# Designing a minibinder against a DUF1579 protein

The target was a DUF1579 domain-containing protein from the Terrabacteria group.

Target sequence: MIGASAGALGIGAAALSPMTALAADSAGVVGTWDVQITDLSTPGGPATFEGVTTFAPGGVVVSMDSNGPSTGIGSWAKKPGHAFVGRFIQFGFDPQGTSKVVVSVSGKMSEEDSIAGTFTYKVYDLKGHVIFGDGNGTFTGKRFSAA

Starting binder: MPETEFMKKLNELGPLPRALQIAYMRYRAAVDAGDDAVDDHLEALEEQARIHLRAKGQPEEKFEELRAELRSKL

Computed backbone of the complex, before any changes:
């Protein structure tokens, strides 16, 4: 039946609104950000690393960092006062088995070109057991423009 | 906290790779749960530490030194 398969694509089509609409709404959290990340919970002491995060129209977030093997994919929402929240999943593929990291972020944009905020995360095995429940840190970022 | 010191020394050489962090977290979870497989998780953590040290140009002797120090305090 056409409706079952097309329904999932229809949801993605809403997230793929015309580029002219994205260009007209260039002010805001939507866009790509070059991020500096501080994990305050890293074993052995706090650690810093880089990341890139894209907040797409339709509530999709994609995030990569220089310390992780897989891209995080998830959802974000705008909040009052140029604030935002998001949550995404990263998988870690290692010899002991795959781990699943669920990251929650909360932040604010300022001056149309800067973001800052905090995150928490939990690490799970694929059987749903929590391997690490106290992940946390901070981030700052600058808008990463096409030009 | 001997494994905390072990991780600190590894972190001084550069950011801990995610696989090393995960190996530590699995080891700690096993210790906290009293898991029979704790020794297997310790060996996995040590192997990831060896890989990190090698990637940072450290000789095998340095790994054996850190491993021996860790094990002497566990």
């Amino acid at each position: 039946m056409i409706g079952a398969s097309a329904g999932a694509l229809g949801i993605g089509a809403a997230a793929l609104s015309p580029m002219t609409a994205l260009a007209a709404d260039s002010a805001g959290v939507v866009g790509t950000w070059d991020v500096q990340i501080t994990d305050l919970s890293t074993p052995g002491g706090p650690a810093t690393f880089e990341g890139v995060t894209t907040f797409a129209p339709g509530g999709v977030v994609v995030s990569m960092d220089s310390n992780g093997p897989s891209t995080g994919i998830g959802s974000w929402a705008k909040k009052p006062g140029h604030a935002f929240v998001g949550r995404f999943i990263q998988f870690g593929f290692d010899p002991q088995g795959t781990s699943k990291v669920v990251v929650s972020v909360s932040g604010k944009m300022s001056e149309e070109d800067s973001i800052a905020g905090t995150f928490t995360y939990k690490v799970y095995d694929l059987k749903g057991h929590v391997i690490f429940g106290d992940g946390n840190g901070t981030f700052t970022g600058k808008r990463f423009s096409a030009a | 906290m001997p494994e905390t010191e072990f991780m600190k020394k590894l972190n001084e050489l550069g950011p801990l790779p995610r696989a090393l962090q995960i190996a530590y977290m699995r080891y700690r979870a096993a210790v906290d749960a009293g898991d029979d497989a704790v020794d297997d998780h310790l060996e996995a953590l040590e192997e990831q530490a060896r890989i990190h040290l090698r990637a940072k140009g450290q000789p095998e002797e340095k790994f054996e030194e850190l491993r021996a120090e860790l094990r002497s305090k566990l």

None of these binders was made or assayed, so every structure and outcome below is a computed prediction.

1. The first mutant had valine in place of Ala44, in the binder's third helix. Predicted affinity was essentially unchanged. Alanine already rested against target Gln96, and valine also reached Pro95, but the extra contact brought no clear benefit. The starting design remained the current lead.

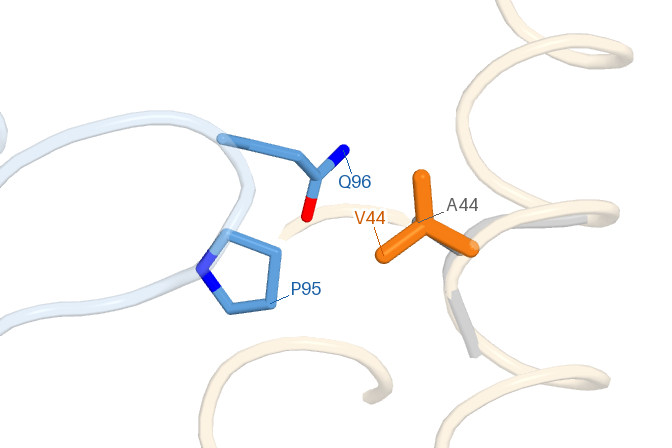
Valine in place of Ala44 near target Pro95 and Gln96, with the old side chain gray, the new one orange and target residues blue. Here and below, any dashes link polar atoms that lie close in one sampled model; the discussion ignores those that don't recur across predictions.

2. Leucine in place of Arg18 came with lysine in place of Ala19, both in the second helix. Predicted affinity fell sharply, and the pair was dropped. Arg18 had lain against target Gly68 and Pro69, while Ala19 only grazed Asp94. The mutant could not be placed reliably on the target, and the blame could not be assigned to either mutation.

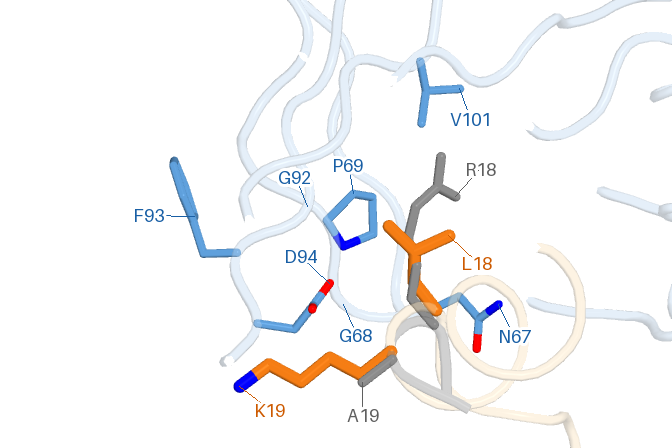
Leucine in place of Arg18 and lysine in place of Ala19, with target Gly68, Pro69 and Asp94.

3. Methionine in place of Arg18, on its own, was computed to be unfavorable and was not kept. It preserved the packing on target Gly68 and Pro69, and its backbone hydrogen-bonded to that of Asn67. These contacts did not explain the decline, though a flexible, neutral chain may have surrendered arginine's polar interactions for little in return.

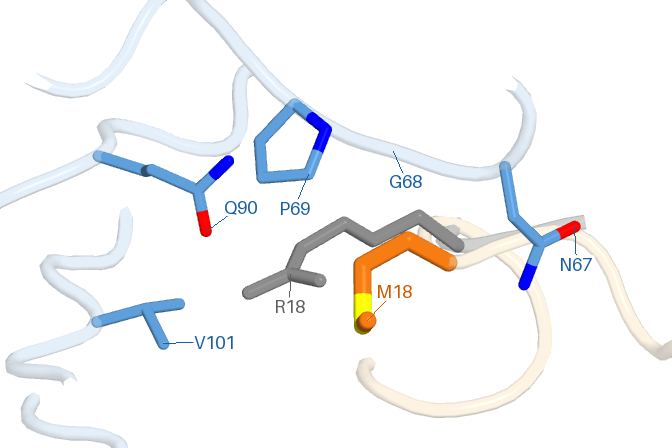
Methionine in place of Arg18 beside target Asn67, Gly68 and Pro69.

4. With valine in place of Gln21, in the second helix, predicted affinity fell steeply. Glutamine had only brushed target Asp39, Thr42, Pro43 and Asn67, yet the mutant had no dependable bound arrangement and was discarded. Such light contacts hardly accounted for the loss. Valine's shorter reach and poorer fit to helices were possible causes.

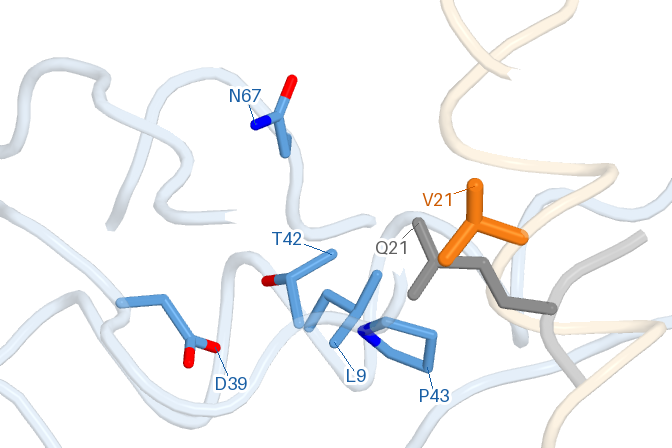
Valine in place of Gln21 near target Asp39, Thr42, Pro43 and Asn67.

5. This mutant combined histidine in place of Asn11, in the first helix, with threonine in place of Ala23, in the second. Predicted affinity rose, and it became the current lead. Asparagine had skimmed the target's Gly44–Pro46 loop, whereas histidine packed against Gly44, Gly45 and Ala47 and hydrogen-bonded to the backbone of Pro46. Glycines leave the backbone exposed, which can suit a flat, polar ring. Ala23 had been just within reach of target Gln96, and threonine lightly touched Asp94 as well. The gain belonged to the pair.

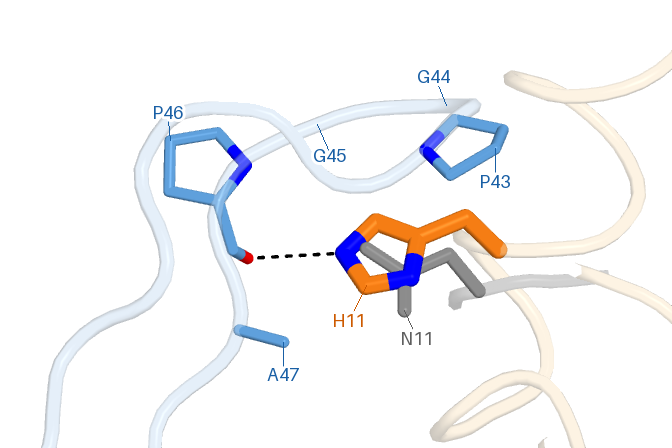
Histidine in place of Asn11 against target Gly44, Gly45, Pro46 and Ala47.

6. Leucine in place of Lys8, in the first helix, together with isoleucine in place of Arg26, in the second, was computed to be strongly unfavorable. No trustworthy complex emerged, and neither mutation was retained. Lys8 had scarcely met target Gly44. Arg26, however, had formed a salt bridge with target Asp94, hydrogen-bonded to the backbone of Thr98 and packed on Gln96 and Ile131. Isoleucine cannot supply those polar bonds, making it the likelier, though unproven, cause.

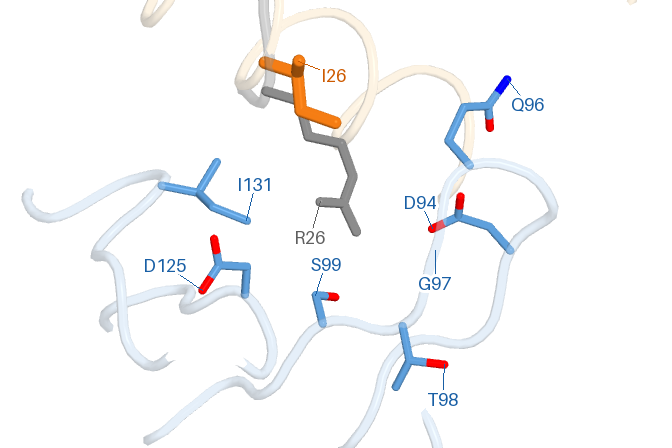
Isoleucine in place of Arg26 among target Asp94, Gln96, Thr98 and Ile131.

7. Glutamine in place of Thr23 made predicted affinity fall, so threonine stayed. Where threonine had grazed target Asp94 and Gln96, glutamine settled against Gln96, and binder Arg26 lost its own packing there. The longer side chain may have competed with its neighbor for the same surface.

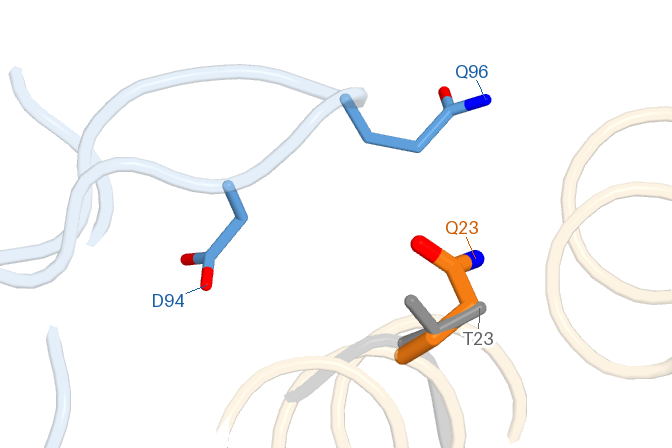
Glutamine in place of Thr23 near target Asp94 and Gln96.

8. Leucine in place of Ile22, in the second helix, was computed to be favorable, and this mutant took over as the current lead. Isoleucine had made only glancing contact with target Gly92, Asp94, Ser99 and Ile131. Leucine lay against the strand formed by Gly92, Phe93 and Asp94, while binder Arg26 gained packing on Asp94 and lost it on Ile131. The two side chains are isomers, so shape probably mattered: leucine branches farther from the backbone and also suits helices better.

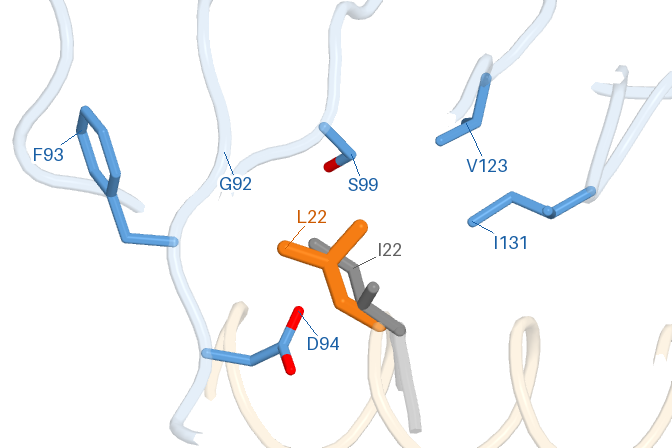
Leucine in place of Ile22 beside target Gly92, Phe93 and Asp94.

9. Proline in place of Ala19 left predicted affinity about level and was not adopted. Both residues packed on target Asp94. Proline usually disrupts a helix, but was probably tolerated this close to the start of one, where its missing backbone hydrogen costs little.

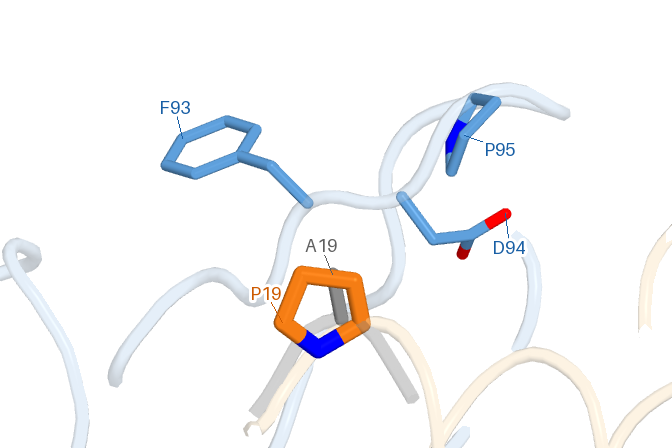
Proline in place of Ala19 near target Phe93, Asp94 and Pro95.

10. Alanine in place of Thr23 restored the starting residue. Predicted affinity fell, and threonine was retained. In the current lead it packed on target Asp94, whereas alanine merely brushed Gln96. Binder Ala19 also lost Asp94 and Leu22 lost Phe93, although Lys8 gained target Gly44 and Arg26 regained Ile131. Since both a smaller and a longer residue had done worse, threonine's intermediate size seemed to help seat the helix.

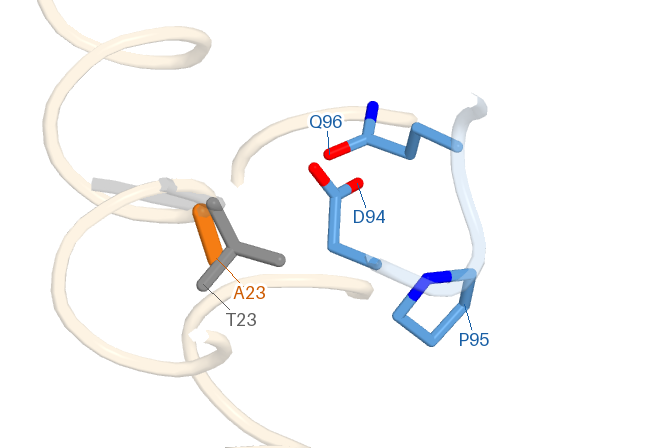
Alanine in place of Thr23 near target Asp94, Pro95 and Gln96.

11. With phenylalanine in place of Arg18, predicted affinity rose, and the mutant became the current lead. At this stage arginine had a salt bridge to target Asp65, a hydrogen bond to the backbone of Asn67 and packing on Asn67 and Gly68. Phenylalanine exchanged these for a nonpolar patch made of Pro69, Gly92 and Val101, and binder Arg26 gained a hydrogen bond to target Ser99. A rigid ring plausibly covered this patch better than the methionine tried in an earlier background, enough to outweigh the lost charge.

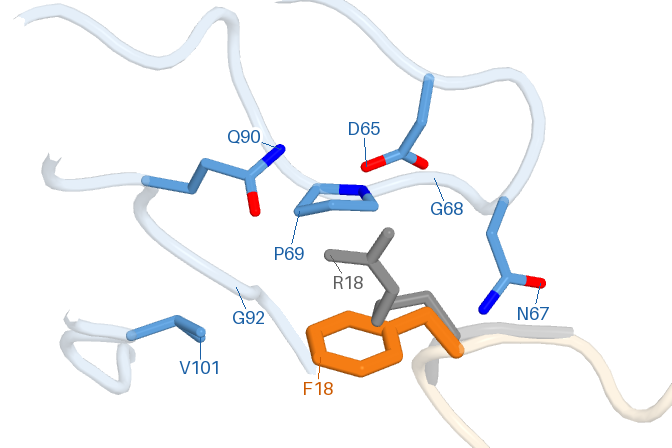
Phenylalanine in place of Arg18 among target Asp65, Asn67, Pro69, Gly92 and Val101.

12. Histidine in place of Arg26 was paired with alanine in place of Asp40, in the third helix. The combination was computed to be unfavorable and was set aside. Histidine hydrogen-bonded to target Ser99 and packed on Ile131, but lacked arginine's salt bridge to Asp94 and its bonds to the backbone of Gly97 and Thr98. Binder Ala19 lost its contact with target Asp94, and binder His41 its hydrogen bond to Gln96. Position 40 hardly touched target Gln96 before or after, which pointed toward position 26 without isolating it.

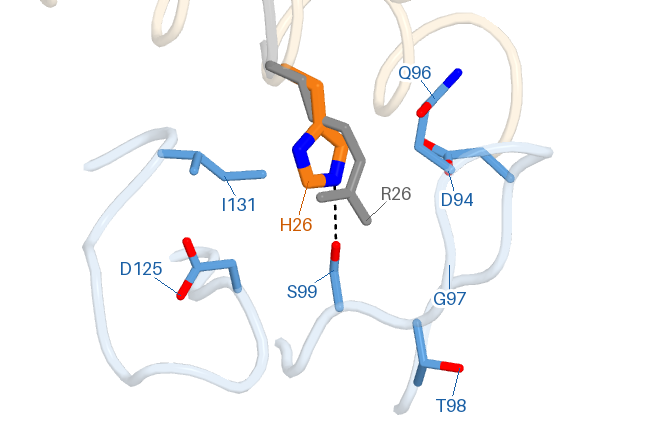
Histidine in place of Arg26 with target Asp94, Gly97, Thr98, Ser99 and Ile131.

13. For histidine in place of Gln21 plus valine in place of Arg26, predicted affinity fell a long way. The mutant found no convincing position on the target and was not pursued. Gln21 had by now packed on target Thr42 and Pro43, and valine could reproduce none of Arg26's polar bonds around Asp94. Either mutation, or both, could have been responsible.

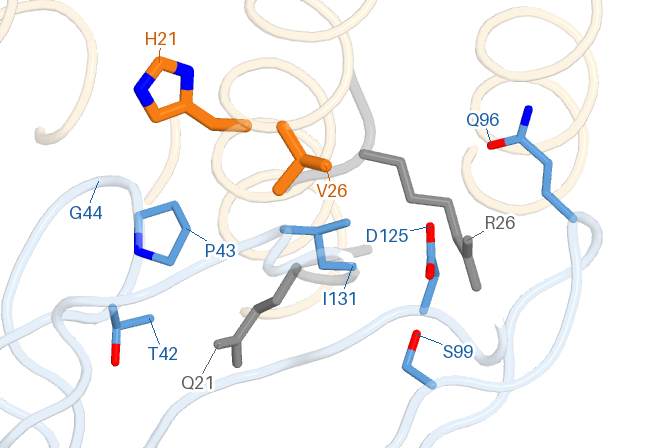
Histidine in place of Gln21 and valine in place of Arg26, overlaid on the current lead's pose, with target Thr42, Pro43, Gln96 and Ser99.

14. Serine in place of Met7, in the first helix, made no appreciable difference to predicted affinity, and methionine stayed. Serine still contacted target Pro43 and added a hydrogen bond to the backbone of Gly44. That bond may have offset the loss of nonpolar bulk.

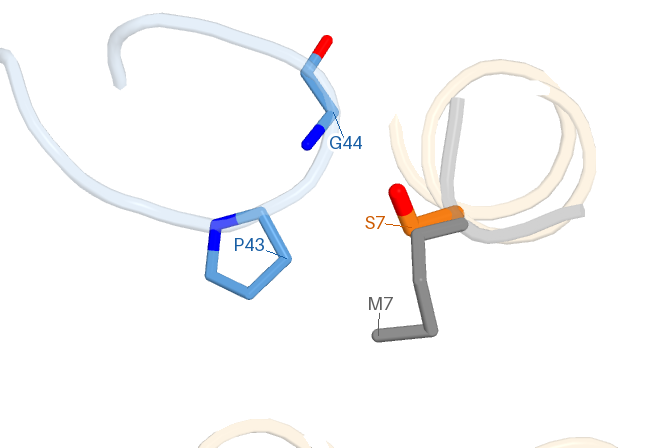
Serine in place of Met7 beside target Pro43 and Gly44.

15. Alanine in place of Leu16, in the loop after the first helix, accompanied phenylalanine in place of Leu22. Predicted affinity fell, and both leucines were kept. Leu16 had packed on target Pro43, but alanine held no lasting contact. Phe22 kept target Gly92 and Asp94, left Phe93 and reached Val101 and Val123. Meanwhile binder Phe18 lost target Gly92 and Val101, and Thr23 lost Asp94. Competition between the two rings, the shortened loop side chain, or both may have caused the decline.

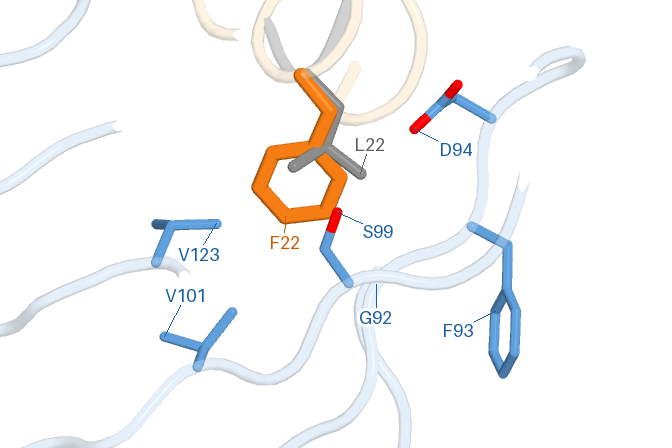
Phenylalanine in place of Leu22 among target Gly92, Phe93, Asp94, Val101 and Val123.

16. Tryptophan in place of Phe18 was computed to be unfavorable, so phenylalanine remained. The larger ring kept target Pro69 and Gly92 and added Gly68 and Val123, but lost Val101. Binder Leu22 gave up target Gly92, Met25 lost Ile131, and Arg26 lost its bond to Ser99. New contacts, including a backbone hydrogen bond from binder Leu16 to target Asn67, did not compensate. The extra bulk apparently disturbed the seating of the helix.

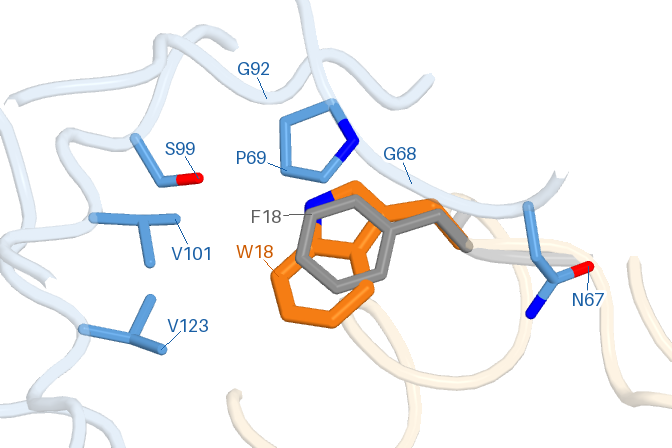
Tryptophan in place of Phe18 near target Gly68, Pro69, Gly92, Val101 and Val123.

The best design overall was mutant 11, which carried His11, Phe18, Leu22 and Thr23. Its predicted affinity was far above that of the starting binder, and its interface was modelled with confidence.

Final binder: MPETEFMKKLHELGPLPFALQLTYMRYRAAVDAGDDAVDDHLEALEEQARIHLRAKGQPEEKFEELRAELRSKL

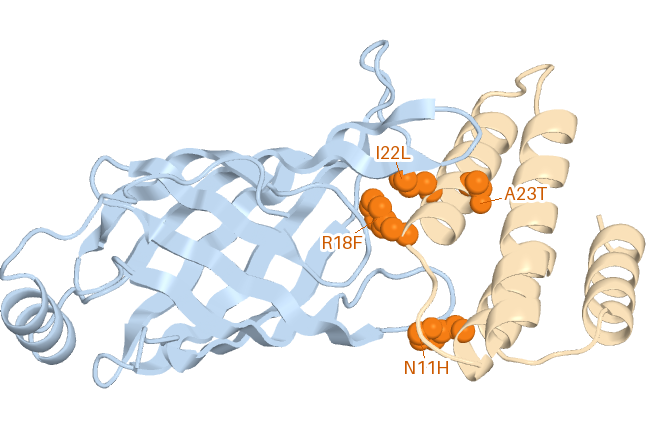
The final complex, with the target pale blue, the binder pale orange and the side chains that differ from the start as orange spheres.

The predictions favored an interface carried mainly by the binder's second helix. Position 18 did best with phenylalanine over target Pro69, Gly92 and Val101, position 22 with leucine along the Gly92–Asp94 strand, and position 23 with a compact threonine against Asp94. Binder Met25 covered target Val123, Ile131 and Phe132. Position 26 appeared to need arginine's length and charge to join target Asp94 and the Gly97–Ser99 segment, although it was only ever replaced alongside another mutation.

Around the target's Thr42–Ala47 stretch, the favored design placed binder His11 against the exposed backbone and Leu16, Gln21 and Tyr24 against Pro43. Binder positions 7, 19 and 44 tolerated the substitutions tried. The predictions argued against methionine or tryptophan at 18, valine at 21, alanine or glutamine at 23, and combinations that removed Arg26. They also cautioned against larger side chains that gained contacts at their neighbors' expense.